The target is a DUF3368 domain-containing protein from Bacteroidota, possibly a single domain of it. Its site is a helical surface where the hydrophobic L63, L64, L66, L80, I96, V97 and L101 lie among Q59, Q60 and the charged E67, R92, K93 and R100.

Target sequence: MPEELVISDASPLIALVDIGRVDLLRKMYQRVLITDVVRGEIHSELPEWIEVSTDYEVQQYQLLCLELDAGEASAIALALKQTASRIILDERKGRIVAKRLNLKVTGTVGLIVKAKEAGLITSGKVVLDLLAEHGFWLSEKLKRQILARMGESENE

Starting minibinder: SAEGERQAAIRRQKPVVQRARDEHMPQAKIVKAKGRGASKAENDRDEELPLALLVARVKLSMLQ

Folding the sequences together gives this model.
């Protein structure tokens, strides 16, 4: 079943905006939320269907800030208030903490793979190349593995 | 299942998602990345205890 709600940290959302594929979130999820903290970290316009929420416990946010940056901390705190949600996180510490708190975690590349599997992306290579152009680096070995996962040859 | 495959891909990609620090990064991302970039390799061992304590404190706060 498609997931109803996704909560994004700033980095994955900026990456999708930069490559012109924020539409993937609307197509894959019923609701897309960011916190007020994450919104403040993003200086570009966002589509109106991305909801801004402050529905997180301040105590939890403050605790998470002891080890995580504010955007990640607020996104995790928001996710803890939801019954069935997924959080989009790329940073290692944030992902470890979220997983240990029993949250479902997806990275930007995992989102791209999922979108390709759903038929929303014609060429995964083009999308990964665009990500790299905007500072989202992947090793060549990992890039080949991801392309193979998407059914695309290494020579593309 | 498809969910299991996505989780496996996520685990593989996390270590390499540390992005290049260049002037093409959006302004908000650069500020955030600057706060994290200096500690990647040195922190693997040093982070286990603080993260375990953090998770425990957050879990305790959820029991209220």
């Amino acid at each position: 079943m498609p997931e109803e709600l996704v909560i994004s940290d700033a980095s994955p959302l900026i990456a999708l905006v930069d490559i012109g594929r924020v539409d993937l979130l609307r197509k894959m999820y019923q609701r897309v939320l960011i916190t007020d903290v994450v919104r403040g970290e993003i200086h570009s316009e966002l589509p109106e269907w991305i909801e801004v929420s402050t529905d997180y416990e301040v105590q939890q946010y403050q605790l998470l800030c002891l080890e995580l940056d504010a955007g990640e901390a607020s996104a995790i705190a928001l996710a803890l208030k939801q019954t069935a949600s997924r959080i989009i996180l790329d940073e290692r510490k944030g992902r470890i903490v979220a997983k240990r708190l029993n949250l479902k975690v997806t990275g930007t590349v995992g989102l791209i793979v999922k979108a390709k599997e759903a038929g929303l992306i014609t060429s995964g290579k083009v999308v990964l190349d665009l990500l790299a152009e905007h500072g989202f680096w992947l090793s060549e070995k990992l890039k080949r593995q991801i392309l193979a996962r998407m059914g695309e040859s290494e020579n593309e | 299942s498809a969910e299991g495959e996505r989780q496996a891909a996520i685990r593989r990609q996390k270590p390499v998602v540390q992005r290049a620090r260049d002037e093409h990064m959006p302004q908000a991302k650069i500020v955030k990345a600057k706060g994290r970039g200096a500690s990647k390799a040195e922190n693997d061992r040093d982070e286990e205890l603080p993260l375990a304590l953090l998770v425990a404190r957050v879990k305790l706060s959820m029991l209220q």

Every structure here is computed, and every binding outcome is inferred from those models, not measured. Initially, the binder's second helix lays L51, L54, V55 and V58 on the hydrophobic patch, while its first helix reaches the target's D90, E91 and F136.

## Variant 1

Binding strength for A to T at position 52 seems, in prediction, level with the starting design. The alanine only grazes the target's R100, whereas threonine hydrogen-bonds to it. The pose also shifts, and binder R19 leaves target F136, perhaps offsetting the new bond. The starting design remains the running best.

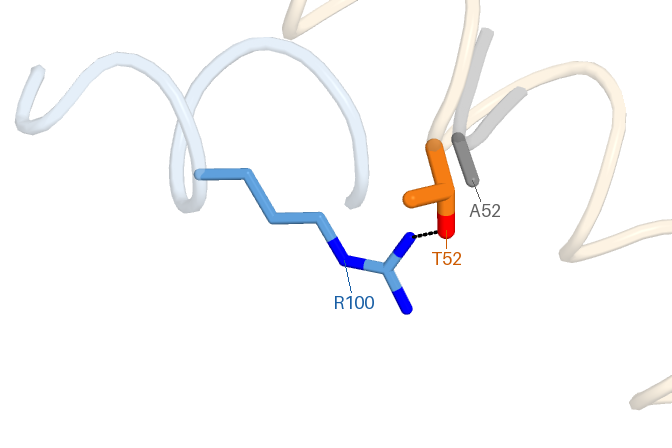
A to T at position 52 beside target R100, with the old side chain gray, the new one orange and target residues blue. These views use one predicted model apiece and draw its polar contacts as dashes; some don't hold up in repeat predictions, and the text doesn't count them.

## Variant 2

The binder takes K to L at position 14 and L to S at position 54, and predicted binding improves. Position 14, in the first helix, loses a glancing contact with target D90. At 54, leucine's packing against target L63, L64, E67 and V97 dwindles to faint contacts. These losses don't explain the gain, and the pose is different, so neither mutation can be credited alone. Both carry forward.

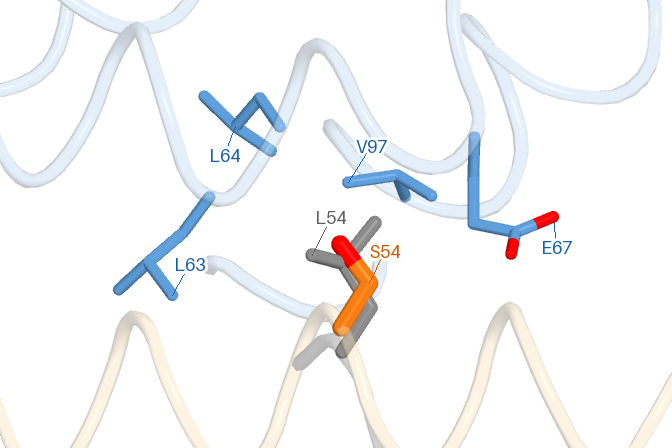
L to S at position 54, with target L63, L64, E67 and V97.

## Variant 3

For P to H at position 50, the computed consequence is a gain in binding. Proline packs against target E67; histidine also hydrogen-bonds to it and reaches L66, although binder L51 loses target I96. The new contacts may help, as may removing proline from a helix. This becomes the running best.

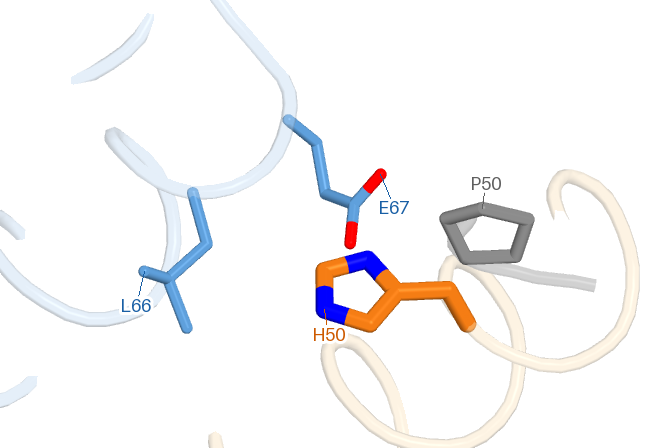
P to H at position 50, with target L66 and E67.

## Variant 4

Predicted binding with R to F at position 57 is far weaker than for the running best. Arginine rests against target L63, but with phenylalanine no reliable complex emerges. A rigid ring may be a poor substitute for a flexible, charged chain here. Arginine stays.

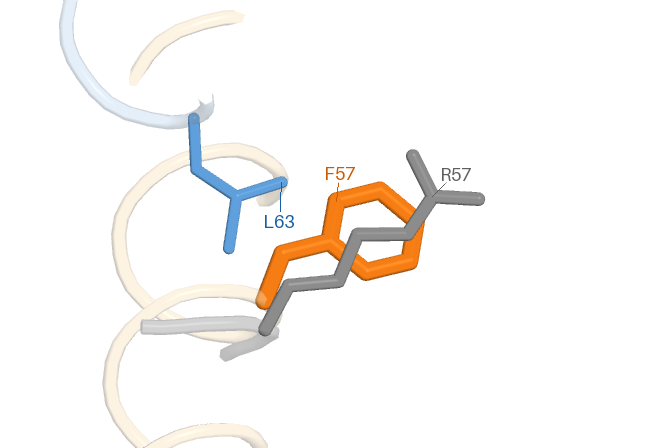
R to F at position 57, with target L63.

## Variant 5

V to I at position 55 comes with R to I at position 57, and modelled binding falls sharply. Valine had contacted target V97 and L101, and arginine L63; now the binder cannot be placed with confidence. Both mutations keep greasy surface available, so shape or lost charge may matter, but their effects cannot be separated. Neither is kept.

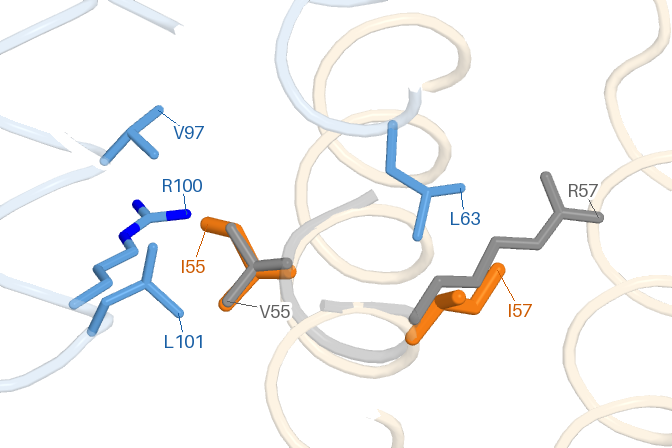
V to I at position 55 and R to I at position 57, with target L63, V97, R100 and L101.

## Variant 6

With L to E at position 51 and S to R at position 54, the predicted consequence is a large loss of binding. In the running best, L51 lies against target E67, K93 and V97, and S54 hydrogen-bonds to E67. The variant has no dependable pose, plausibly because charges are costly to bury in this largely hydrophobic patch. Both are dropped.

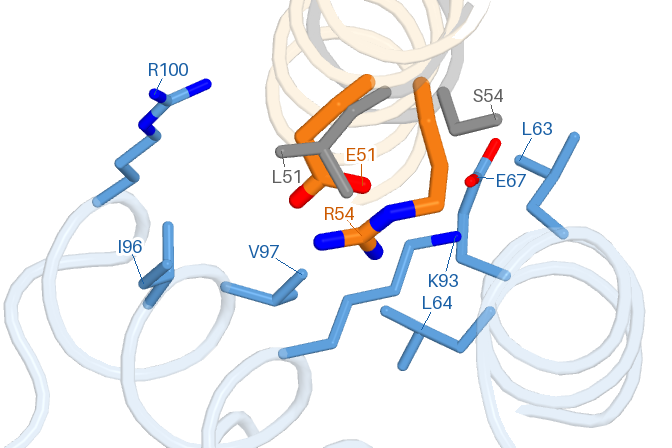
L to E at position 51 and S to R at position 54, laid onto the earlier pose, with target L63, L64, E67, K93, I96, V97 and R100.

## Variant 7

S to A at position 61 leaves expected binding strength about level. A hydrogen bond to target Q60 gives way to packing against target Q59, and binder E47 gains a salt bridge with target K93. The serine's bond appears replaceable, but the running best stands.

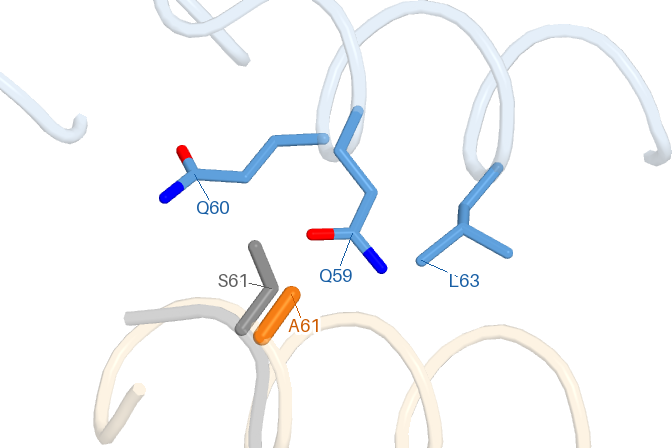
S to A at position 61, with target Q59, Q60 and L63.

## Variant 8

The binder takes S to L at position 54, and predicted binding strengthens. Leucine gives up the hydrogen bond to target E67 but packs against both L66 and E67, suggesting that nonpolar coverage is worth more here. This restoration is kept. It also hints that variant 2 owed its gain to position 14, though the background has since changed.

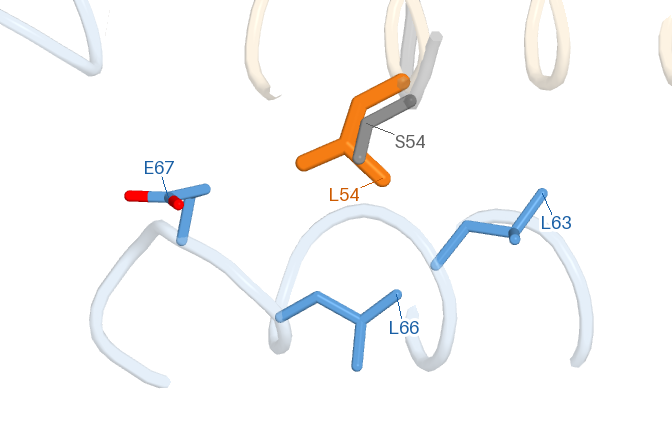
S to L at position 54, with target L63, L66 and E67.

## Variant 9

For L to Q at position 51 with V to I at position 55, the computed result is a large loss of binding. Glutamine retains target E67 but loses K93; isoleucine retains R100 but loses V97 and L101. Binder E48 also loses its salt bridge to target R100. The helix seems less well seated, though either mutation could be responsible, and neither is kept.

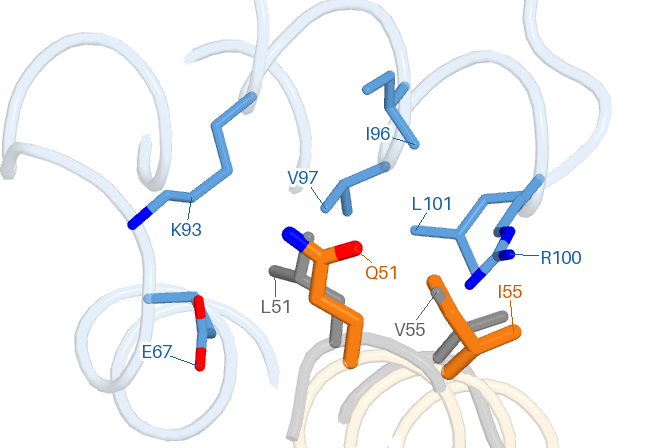
L to Q at position 51 and V to I at position 55, with target E67, K93, I96, V97, R100 and L101.

## Variant 10

Binding with R to M at position 57 is predicted to be far weaker. Methionine lies against target L63 just as arginine does, but the pose shifts and binder H50 loses its hydrogen bond to target E67. In this background, contact with L63 seems insufficient to hold the arrangement. Arginine stays.

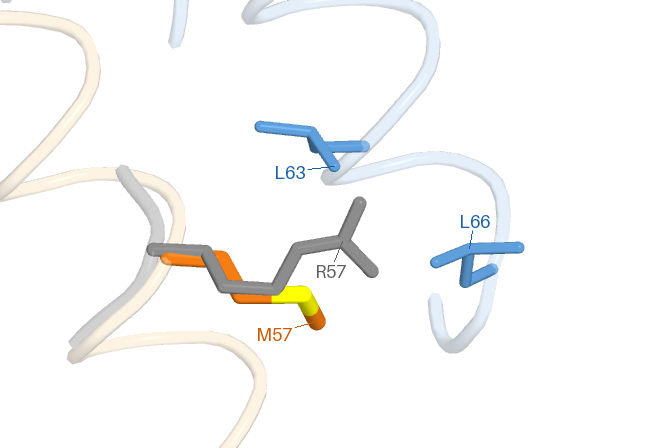
R to M at position 57, with target L63 and L66.

## Variant 11

A to M at position 52 joins V to I at position 58, and modelled binding drops steeply. Methionine, like alanine, merely brushes target R100. Isoleucine keeps valine's contacts with target L63, L64 and L101 and adds Q60, while binder L51 and L54 gain target I96 and V97, respectively. These contacts don't explain the loss. The pair is discarded.

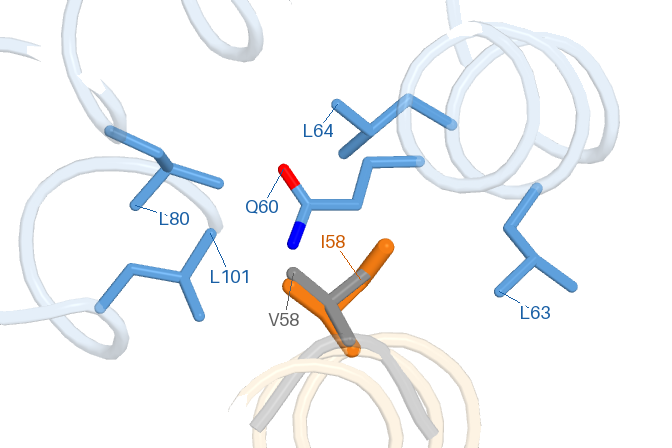
V to I at position 58, with target Q60, L63, L64, L80 and L101.

## Variant 12

For H to A at position 50 with A to T at position 52, the predicted consequence is a gain in binding. Alanine surrenders histidine's contact with target L66 and hydrogen bond to E67, and threonine only grazes R100, as its predecessor did. Binder L54, however, now reaches target V97, so the helix may settle better. Threonine alone was neutral earlier, but in another background, leaving the credit uncertain. Both carry forward.

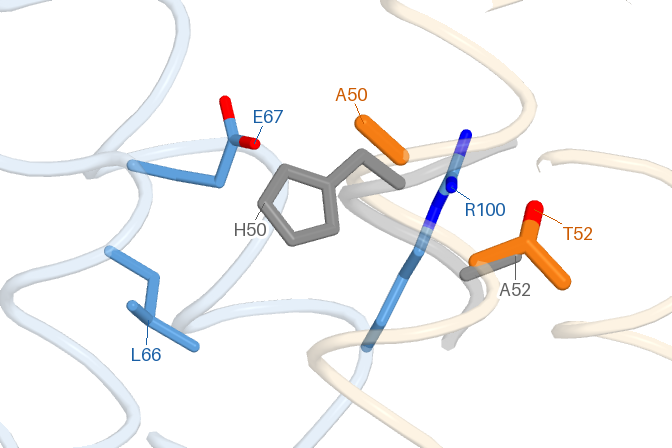
H to A at position 50 and A to T at position 52, with target L66, E67 and R100.

## Variant 13

Predicted binding with A to R at position 50 and R to M at position 57 is level with the running best. Where alanine hardly meets target E67, arginine forms a salt bridge, but it also approaches the like-charged K93. Methionine preserves the contact with target L63. Its earlier penalty is not apparent, whether through compensation by R50 or the changed background. Neither is kept.

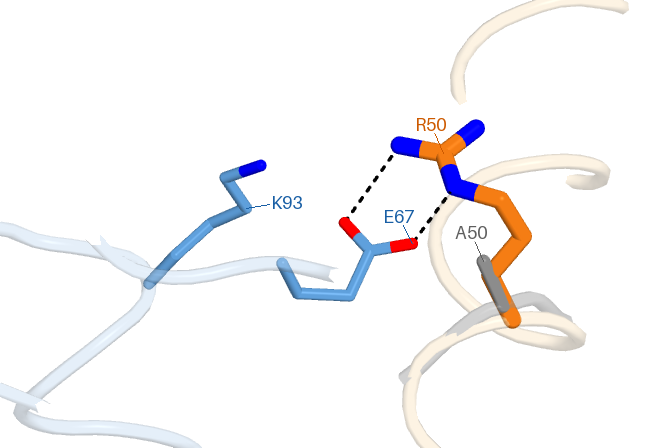
A to R at position 50, with target E67 and K93.

## Variant 14

The binder takes R to K at position 57, with no net effect on computed binding. Lysine lies against target L63 as arginine does, and likewise offers a flexible stem with a positive tip, which probably explains the tolerance. The running best is unchanged.

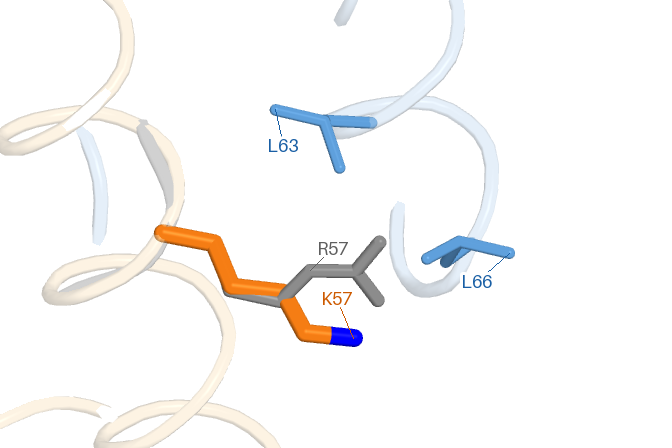
R to K at position 57, with target L63 and L66.

## Variant 15

For V to I at position 58 alone, the prediction is little difference in binding. Isoleucine again adds target Q60 to valine's contacts with L63, L64 and L101. This casts suspicion on M52 in variant 11, although the backgrounds differ. Valine stays.

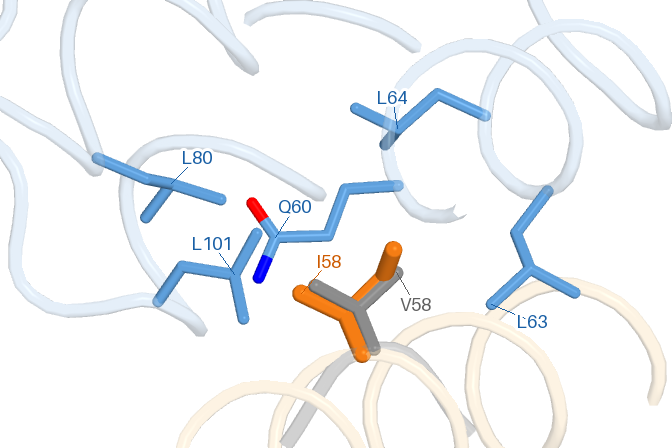
V to I at position 58, with target Q60, L63, L64, L80 and L101.

## Variant 16

Expected binding with K to E at position 59 is about the same as for the running best. Lysine packs against target L101, while glutamate only skims R100 and L101. Tolerance of a charge reversal suggests this position contributes little. It is not adopted.

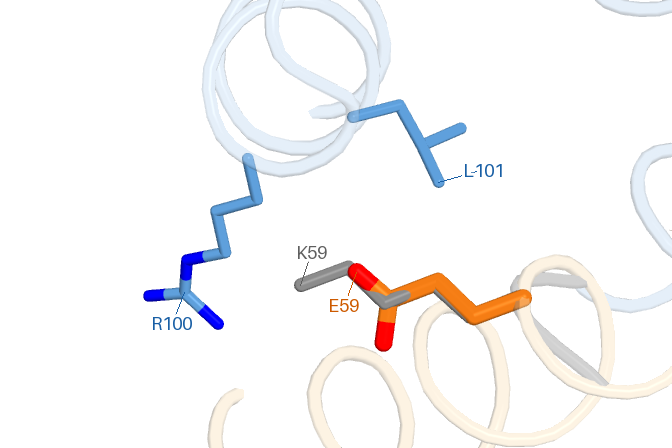
K to E at position 59, with target R100 and L101.

## What the target wants

The overall best is variant 12, with a confidently modelled interface and far better predicted binding than the start. Its net mutations are K to L at position 14, P to A at position 50 and A to T at position 52.

Final sequence: SAEGERQAAIRRQLPVVQRARDEHMPQAKIVKAKGRGASKAENDRDEELALTLLVARVKLSMLQ

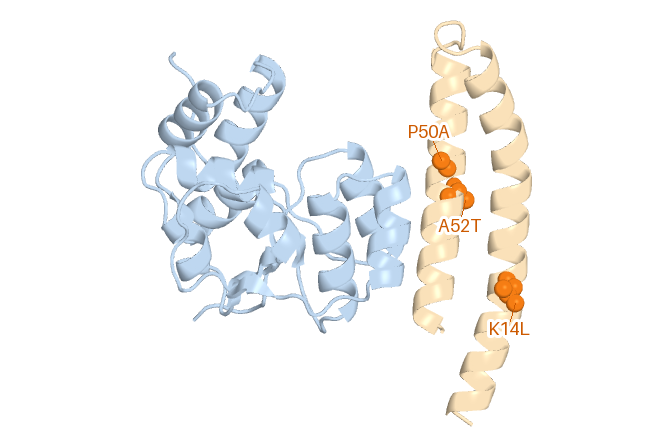
The whole final complex, with the target pale blue, the binder pale orange and side chains that differ from the start as orange spheres.

The predictions favor a helix with an aliphatic face. Binder L51 covers target E67, K93 and I96; L54 covers L63, L64, E67 and V97; V55 meets V97, R100 and L101; and V58, which tolerates isoleucine, meets L63, L64 and L101. Binder M62 extends this face to target L80, while E47 and E48 form salt bridges with target R92 and R100, respectively.

At binder position 57, the models favor arginine or lysine against target L63. Alanine at 50 with threonine at 52 does well without a side-chain hydrogen bond to the target, and positions 59 and 61 tolerate the changes tried. They disfavor phenylalanine at 57 and, depending on context, methionine there. Polar residues at 51, arginine at 54, isoleucine at 55 or 57 and methionine at 52 also warrant caution, though each fared badly only alongside another mutation.